A tryptophan beside an aspartate marks the site on this target, a DUF2789 domain-containing protein from Pseudomonadota. The surrounding surface is mostly helical, mixing acidic side chains with leucines and alanines. The binder is an antibody Fv. Every structure and outcome here comes from prediction, and nothing is measured.

Target: MEPVDHDMCELFAQLGLPSEPDAVRDFIRRHRPLASGVQLHEASLWTPAQAALLRDALQQDSDWAGVVDRLNAALHP

Starting design: VH: QVQLVQSGAEVKKPGESVKVSCKASGYTFTLYATHWVRQAPGQGLEWMGWIFPILDRTQYNEKFKGRVTITADKSTSTAYMELSSLRSEDTAVYYCARLFSNREYWGQGTTVTVSS VL: DIQMTQSPSSLSASVGDRVTITCKASQNIYNYLAWYQQKPGKAPKLLISSGGIRASGVPSRFSGSGSGTDFTLTISSLQPEDFATYFCQQNGITTLTFGQGTKVEIK

Structure prediction before any mutation:
């Protein structure tokens, strides 16, 4: 029950998604794997604003970058 | 370096509104939620809400729902908190903060005094 | 929603004492609990996140433990600069709740 850290749950809440640990885990299970060659922010499941957040967080090397990298890895097992 | 600089002290009468500003610098303002927390004299901390500017999302403490409005101006990297229908119980120091992971930054606080 | 209850409300202790402050959540908050220190006239300062992770620059005499509903902040050897009020805070992601605070006075 501890694999989902607080930062991942906070990312989901700020994205406007269900953000309890079980909900985050279920989201990842439902949507993985993303198709080969699809970058995280390119996935069709995001709104344009969500996609922009995910892209900008990585590109600006923000404190979010590590969390976004972990989400990408979880969706590309 | 990260800084949050708030507007100055306010003296208000019951029934008026107050709008406190919080100017951020040293980080990408739109990528983080800005929180508002208040503290009445001799009392504890009370979370009021947050705004996440890039998605234009807000969340409010239910206690203040209907009286508090949190907004942001992305072009000036400034968050605002407006509290309406002021009462004497709203006398407090109001803080803005960036709260994320093991890092947190607080504004210097804005004293709002509500008196007849 | 989620209530946070701290114990005790205040305490007095001598330099070198071991001080323990507890925080109880009204429902499971996993390890989503932070501890803050606040000195008069100043903004709160983060000490411990995620129930037990010390923030940068926080002395090792501060430690946090617990998960679920019961959490503890421990100061292993109280120092004069530790005179302050301590708050727990649940960070349940969408909302935040602070405990009412514990004032620590040094004799």
């Amino acid at each position: 029950m501890e694999p989902v850290d607080h930062d991942m749950c906070e990312l989901f809440a700020q994205l406007g998604l269900p953000s309890e640990p079980d909900a985050v885990r279920d989201f990842i299970r439902r949507h993985r794997p993303l198709a080969s060659g699809v970058q995280l922010h390119e996935a069709s499941l995001w709104t344009p604003a969500q996609a922009a957040l995910l892209r900008d967080a990585l590109q600006q090397d923000s404190d979010w970058a590590g969390v976004v990298d972990r989400l990408n890895a979880a969706l590309h097992p | 370096q990260v800084q949050l600089v708030q507007s100055g002290a306010e003296v208000k009468k019951p029934g008026e509104s107050v709008k406190v500003s919080c100017k951020a610098s040293g980080y990408t303002f739109t990528l983080y939620a800005t929180h508002w927390v208040r503290q009445a004299p001799g009392q504890g901390l009370e979370w009021m809400g947050w705004i996440f500017p890039i998605l234009d999302r807000t969340q409010y403490n239910e206690k203040f729902k209907g009286r508090v409005t949190i907004t942001a101006d992305k072009s000036t990297s400034t968050a605002y908190m407006e509290l309406s229908s002021l009462r004497s119980e709203d006398t407090a120091v109001y803080y803005c903060a960036r709260l994320f992971s093991n890092r947190e930054y607080w504004g210097q606080g804005t004293t709002v005094t509500v008196s007849s | 929603d989620i209530q946070m209850t701290q114990s005790p409300s205040s305490l007095s202790a001598s330099v070198g004492d071991r001080v323990t402050i507890t925080c109880k959540a009204s429902q499971n908050i996993y390890n989503y609990l932070a501890w803050y220190q606040q000195k008069p006239g100043k903004a709160p300062k983060l000490l411990i996140s995620s129930g037990g992770i010390r923030a940068s620059g926080v002395p090792s005499r501060f430690s946090g433990s617990g998960s679920g509903t019961d959490f503890t902040l421990t100061i292993s050897s109280l120092q004069p600069e530790d005179f302050a009020t301590y708050f727990c805070q649940q960070n349940g992601i969408t909302t935040l709740t602070f405990g009412q605070g514990t004032k620590v006075e040094i004799k």

Numbering runs sequentially along each chain rather than following an antibody scheme. Binder residues are marked VH or VL, and unmarked residues belong to the target. Mutations carry forward only when they yield a new best design.

## Round 1: VH 55 and 99, VL 30

The interface after VH p.Leu55Phe + VH p.Leu99Gly + VL p.Tyr30Gly is predicted to be far less stable than the starting one. Originally, VH Leu55 rests against Leu15, Ala49 and Gln50, VH Leu99 grazes Glu10, and VL Tyr30 covers Pro21. The variant has no reliable pose. The glycines remove side chains and may loosen their loops, but the effects cannot be separated.

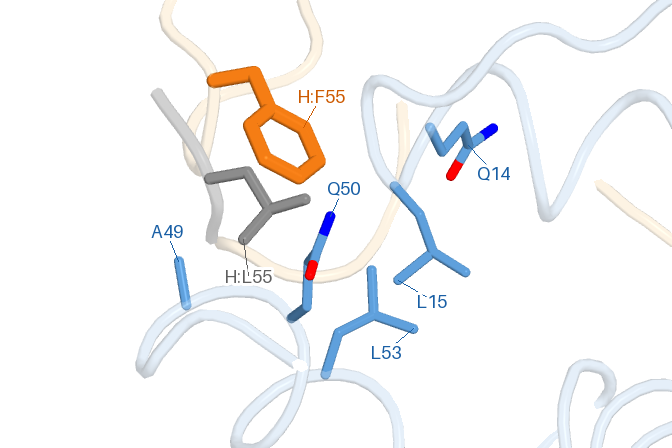
VH p.Leu55Phe near Leu15, Ala49 and Gln50, with the old side chain gray, the new one orange and target residues blue. Throughout, dashed lines are the polar contacts of just the one model drawn; the description keeps to bonds found in a majority of the models.

## Round 2: VH 52 and 100

VH p.Phe52Tyr + VH p.Phe100Tyr weakens predicted binding. VH Phe52 in CDR-H2 lies against Gln14 and Leu53, and VH Phe100 in CDR-H3 against Glu10, Asp63 and Trp64. The variant's placement is uncertain. Each mutation adds only a hydroxyl, so at least one site may lack room or a hydrogen-bond partner for it.

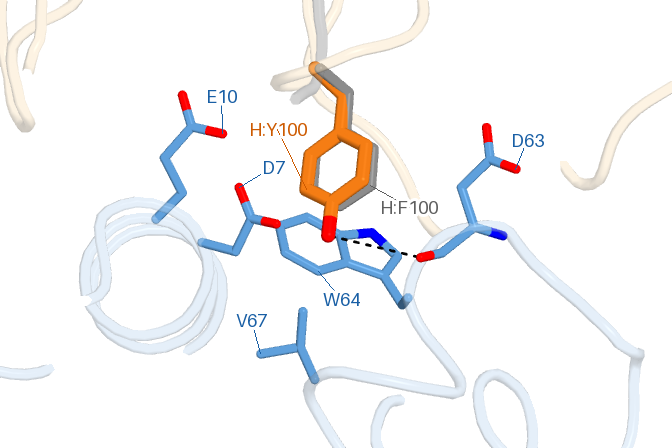
VH p.Phe100Tyr near Glu10, Asp63 and Trp64.

## Round 3: VH 31 and 52, VL 32

VH p.Leu31Tyr + VH p.Phe52Glu + VL p.Tyr32Asn probably impairs binding, the model suggests. Beforehand, VH Leu31 touches Asp56 and hydrogen-bonds to Trp64 through its backbone, while VL Tyr32 spans His6, Cys9 and Pro21. No dependable pose emerges. Placing a charge beside Leu53 and removing the VL ring are both possible costs.

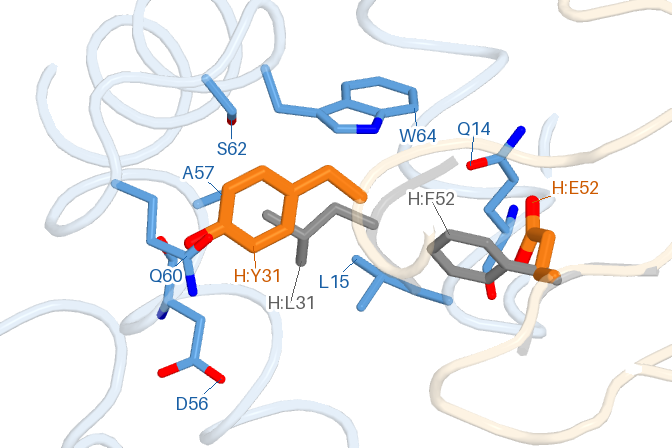
VH p.Leu31Tyr + VH p.Phe52Glu laid onto the earlier design's pose, near Gln14, Asp56 and Trp64.

## Round 4: VL 32

Against the target, the VL p.Tyr32Arg variant is predicted to perform worse than the best design so far. The arginine's contacts cannot be assigned with confidence. Although Asp5 and Glu20 are nearby, a flexible positive side chain seems a poor substitute for a flat ring against His6, Cys9 and Pro21.

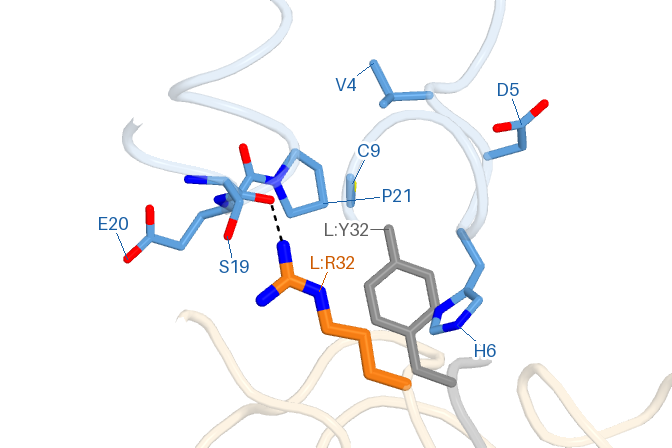
VL p.Tyr32Arg near His6, Cys9 and Pro21.

## Round 5: VH 31

The modelled interface after VH p.Leu31Phe is about as stable as before. The ring keeps the Asp56 contact and extends to Leu53, Ala57 and Gln60, and the backbone bond to Trp64 survives. This CDR-H1 position evidently has room, but filling it brings no clear benefit.

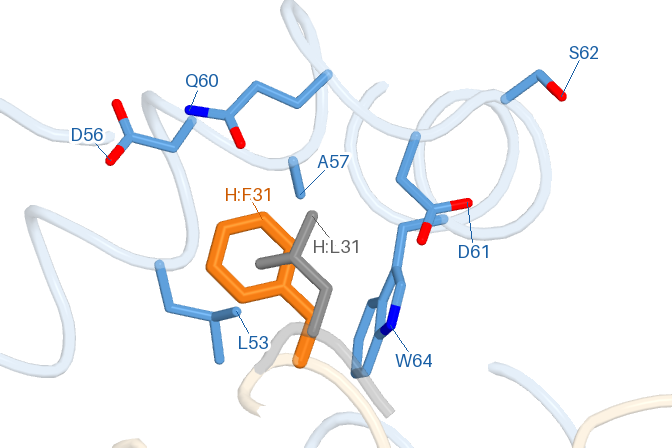
VH p.Leu31Phe near Leu53, Asp56, Ala57 and Gln60.

## Round 6: VH 31, 54 and 103

The computed effect of VH p.Leu31Ser + VH p.Ile54Leu + VH p.Arg103His is to weaken binding. In the starting design, VH Ile54 sits against Leu53 and VH Arg103 forms a salt bridge with Asp63. The variant cannot be placed reliably. Histidine is shorter than arginine and mostly uncharged, and serine offers less surface than leucine, so several losses could contribute.

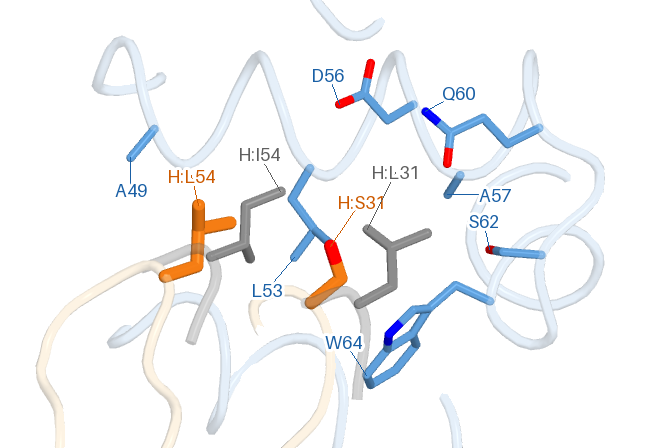
VH p.Leu31Ser + VH p.Ile54Leu near Leu53, Asp56 and Trp64.

## Round 7: VH 31 and 101

VH p.Leu31Met + VH p.Ser101Gly probably makes little difference to predicted binding. Methionine adds contact with Leu53 and Ala57. Glycine gives up the hydrogen bond from VH Ser101 to Asp7 and only brushes Asp7 and Glu10. Either that bond matters little or the extra packing offsets its loss.

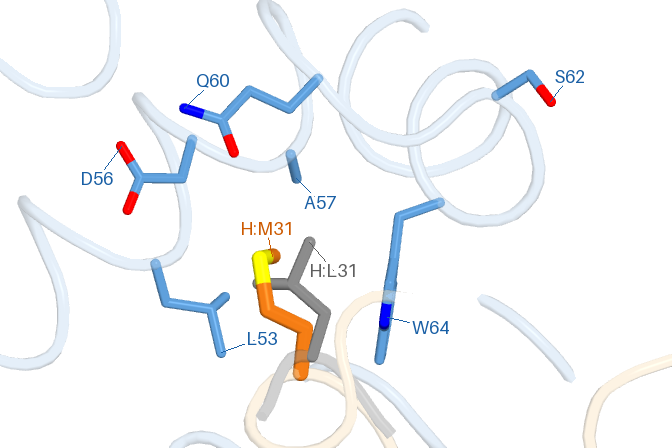
VH p.Leu31Met near Leu53, Asp56 and Ala57.

## Round 8: VL 93

The VL p.Ile93Pro variant is expected to outperform the starting design, and becomes the best design so far. Isoleucine only skims Ala13 and Ser19, whereas proline settles against Cys9 and Ser19. Its compact ring appears to fit more closely and may also stiffen CDR-L3.

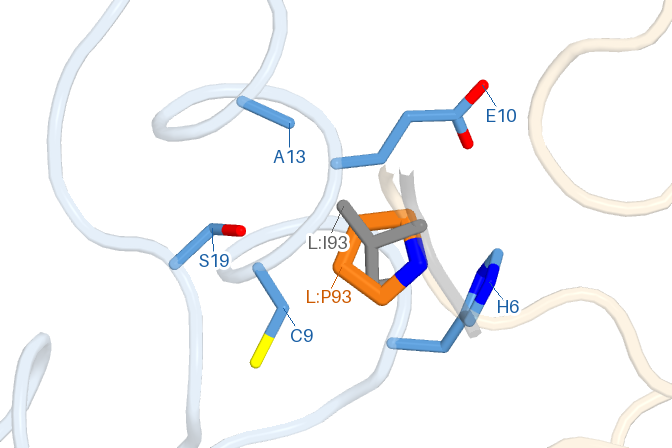
VL p.Ile93Pro near Cys9, Ala13 and Ser19.

## Round 9: VH 52 and 101

The interface after VH p.Phe52Met + VH p.Ser101Pro is predicted to be far more stable, and both mutations carry forward. Methionine keeps the contacts with Gln14 and Leu53, while proline trades the Asp7 hydrogen bond for packing on Asp63 and Trp64.

Gln14 gains hydrogen bonds to the backbones of VH Leu31 and VH Ala33, and packs against the latter. VH Leu55 leaves Gln50, and VH Phe100 and VH Arg103 stop packing on Asp63. Flexible methionine may let Gln14 approach while proline braces CDR-H3, but neither is tested alone.

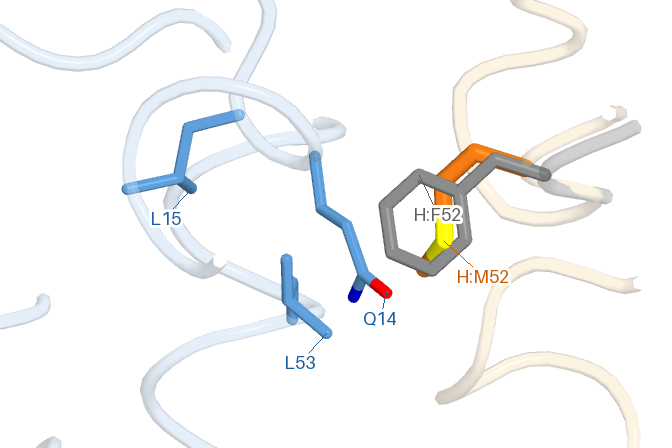
VH p.Phe52Met near Gln14, Leu15 and Leu53.

## Round 10: VH 98

VH p.Arg98Leu greatly weakens predicted binding. The arginine forms a salt bridge with Asp63, which leucine cannot do, and the variant has no trustworthy pose. As the only change, it points to this charge pair as an anchor, though the arginine may also support the shape of CDR-H3.

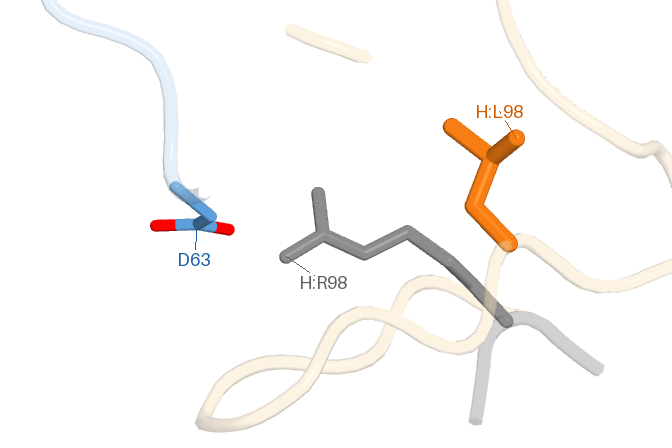
VH p.Arg98Leu near Asp63.

## Round 11: VH 33, VL 32 and 92

VH p.Ala33Ser + VL p.Tyr32Phe + VL p.Gly92Asp probably leaves computed binding unchanged. Serine hydrogen-bonds to Gln14 in place of alanine's backbone bond and packing. Phenylalanine loses the tyrosine's bond to the Val4 backbone but keeps its packing and adds Asp5. VL Gly92 lightly touches Glu10, whereas aspartate finds no lasting partner.

Elsewhere, VL Pro93 reaches Glu10, while the bonds from VH Leu31 to Gln14 and VH Arg57 to Ala13 disappear. Gains and losses seem to cancel.

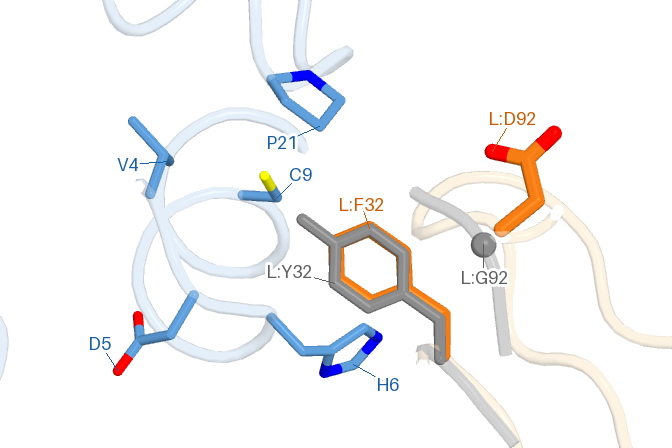
VL p.Tyr32Phe + VL p.Gly92Asp near Val4, Asp5, His6 and Pro21.

## Round 12: VH 55, VL 32

In the model, the VH p.Leu55Ile + VL p.Tyr32Trp variant performs on par with the best design so far. Isoleucine keeps Leu15 and adds Ala49. Tryptophan covers His6, Cys9 and Pro21 without the Val4 bond. Gln14 loses its bonds to the VH backbone, and VH Phe100 leaves Trp64. Preserving hydrophobic and aromatic character may be why the pair is tolerated.

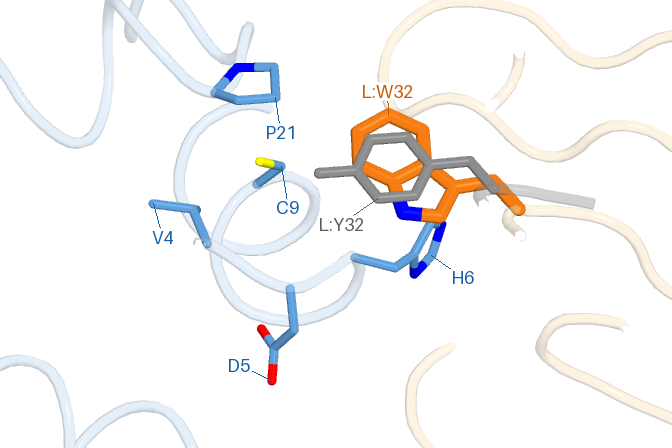
VL p.Tyr32Trp near His6, Cys9 and Pro21.

## Round 13: VH 32

The predicted interface after VH p.Tyr32His is less stable. Tyrosine packs on Asp63 and Trp64 and hydrogen-bonds to the Asp63 backbone. Histidine keeps Trp64 but turns to Asp61 for its hydrogen bond. VH Thr28 loses its bond to Gln60, and Gln14 its bonds to the VH backbone, suggesting that the longer tyrosine helps seat all of CDR-H1.

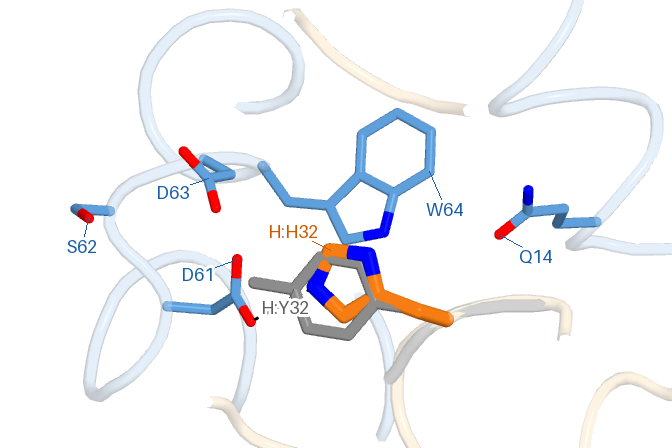
VH p.Tyr32His near Asp61, Asp63 and Trp64.

## Round 14: VH 55 and 101

VH p.Leu55Ser + VH p.Pro101Trp is computed to weaken binding sharply. The original residues rest on Leu15 and on Asp63 and Trp64, respectively, and the variant yields no convincing pose. Serine may leave Leu15 uncovered, and tryptophan may be too bulky for the space proline occupies.

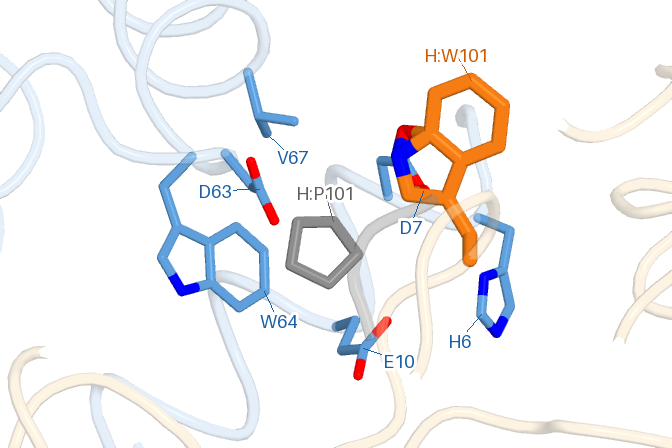
VH p.Pro101Trp near Asp7, Asp63 and Trp64.

## Round 15: VH 33 and 104, VL 32

VH p.Ala33Ser + VH p.Glu104Gln + VL p.Tyr32Phe probably improves predicted binding, and all three carry forward. As in round 11, serine bonds to Gln14, phenylalanine exchanges the Val4 bond for Asp5 contact, and VH Leu31 loses its Gln14 bond. VH Arg103 regains a salt bridge with Asp63.

VH 104 has no stable target contact before or after. Compared with round 11, this variant omits one negative charge and removes another, which could suit the acidic site and free VH Arg103.

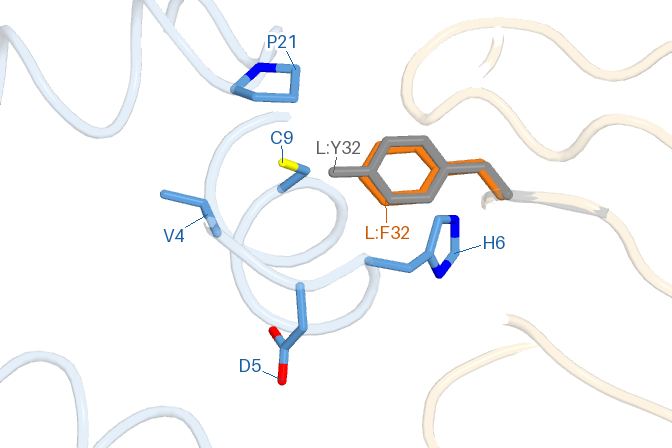
VL p.Tyr32Phe near Asp5, His6, Cys9 and Pro21.

## Round 16: VH 33, VL 32

The VH p.Ser33Phe + VL p.Phe32Tyr variant is predicted to fare worse than the best design so far. VH Phe33 packs on Ala13 and Gln14, with a backbone bond to Gln14 replacing serine's bond. VL Tyr32 recovers the Val4 bond and drops Asp5, and VH Leu31 bonds to Gln14 again. However, VH Arg103 loses its salt bridge. The added bulk may shift the fit, though neither mutation is isolated.

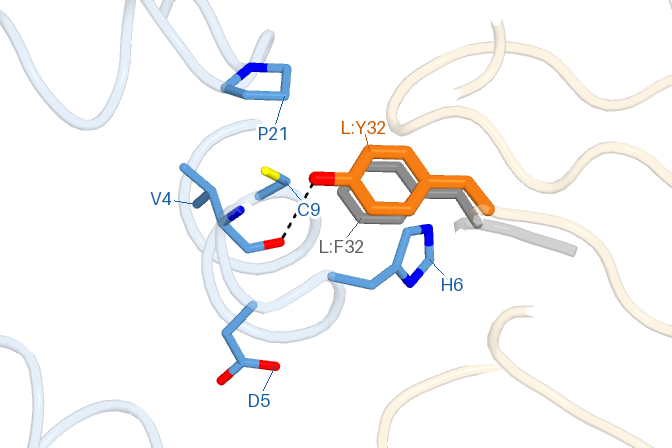
VL p.Phe32Tyr near Val4, Asp5 and His6.

## Round 17: VH 32, 101 and 102

The modelled interface after VH p.Tyr32Phe + VH p.Pro101Ser + VH p.Asn102Lys is far less stable. Phenylalanine keeps the tyrosine's packing and adds Ser62, but cannot bond to the Asp63 backbone. Serine leaves Asp63 and Trp64 to bond with Asp7. Lysine forms a salt bridge to Asp7, which asparagine only grazes, and VH Phe100 moves from His6 to Asp63. Polar contacts at Asp7 apparently cannot repay the losses around Asp63 and Trp64.

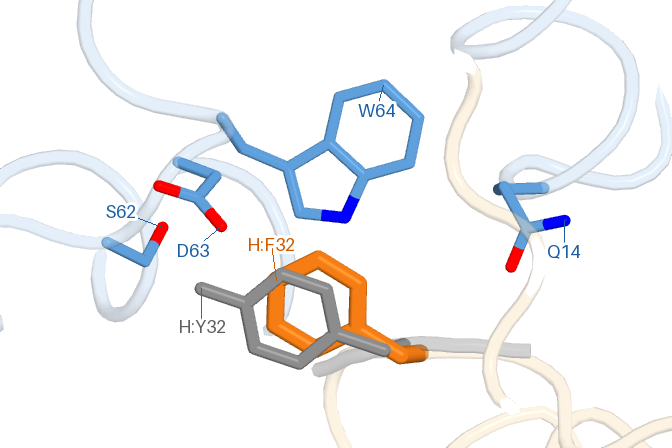
VH p.Tyr32Phe near Ser62, Asp63 and Trp64.

## The final design

The best design overall comes from round 15 and is predicted to bind far better than the start, with a confidently modelled interface. It carries VH p.Ala33Ser + VH p.Phe52Met + VH p.Ser101Pro + VH p.Glu104Gln + VL p.Tyr32Phe + VL p.Ile93Pro.

Final design: VH: QVQLVQSGAEVKKPGESVKVSCKASGYTFTLYSTHWVRQAPGQGLEWMGWIMPILDRTQYNEKFKGRVTITADKSTSTAYMELSSLRSEDTAVYYCARLFPNRQYWGQGTTVTVSS VL: DIQMTQSPSSLSASVGDRVTITCKASQNIYNFLAWYQQKPGKAPKLLISSGGIRASGVPSRFSGSGSGTDFTLTISSLQPEDFATYFCQQNGPTTLTFGQGTKVEIK

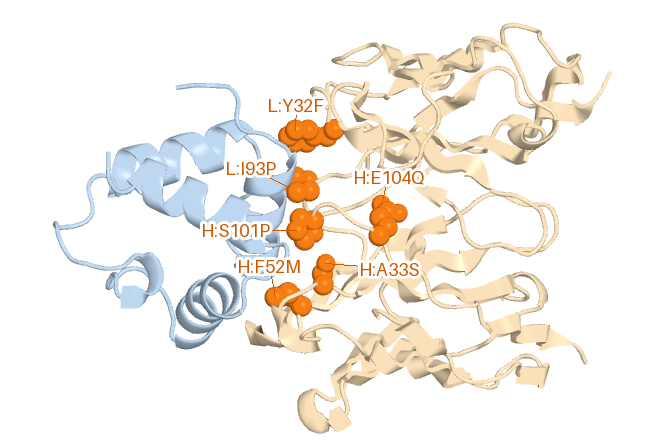
The whole final complex, with the target pale blue, the binder pale orange and the side chains that differ from the start as orange spheres.

## What the target wants

Around Asp63 and Trp64, the predictions favor arginine at VH 98 and tyrosine at VH 32, each supported by a single mutation. Arginine at VH 103 and proline at VH 101 complete this patch, on evidence from combined changes.

Along Gln14, Leu15 and Leu53, they favor hydrophobic side chains at VH 31, 52, 54 and 55, with methionine at VH 52 and a small residue at VH 33 that can hydrogen-bond to Gln14. Around His6, Cys9 and Pro21, they favor an aromatic ring at VL 32 and proline at VL 93. VH Phe100, VL Tyr30 and VL Asn91 also contact this end of the site.

The predictions argue against removing the Asp63 salt bridges, shortening VH Tyr32 or putting a charge at VL 32. More tentatively, they discourage bulk at VH 33 or 101, extra negative charge near this acidic surface, and pursuing Asp7 at the expense of Asp63 and Trp64.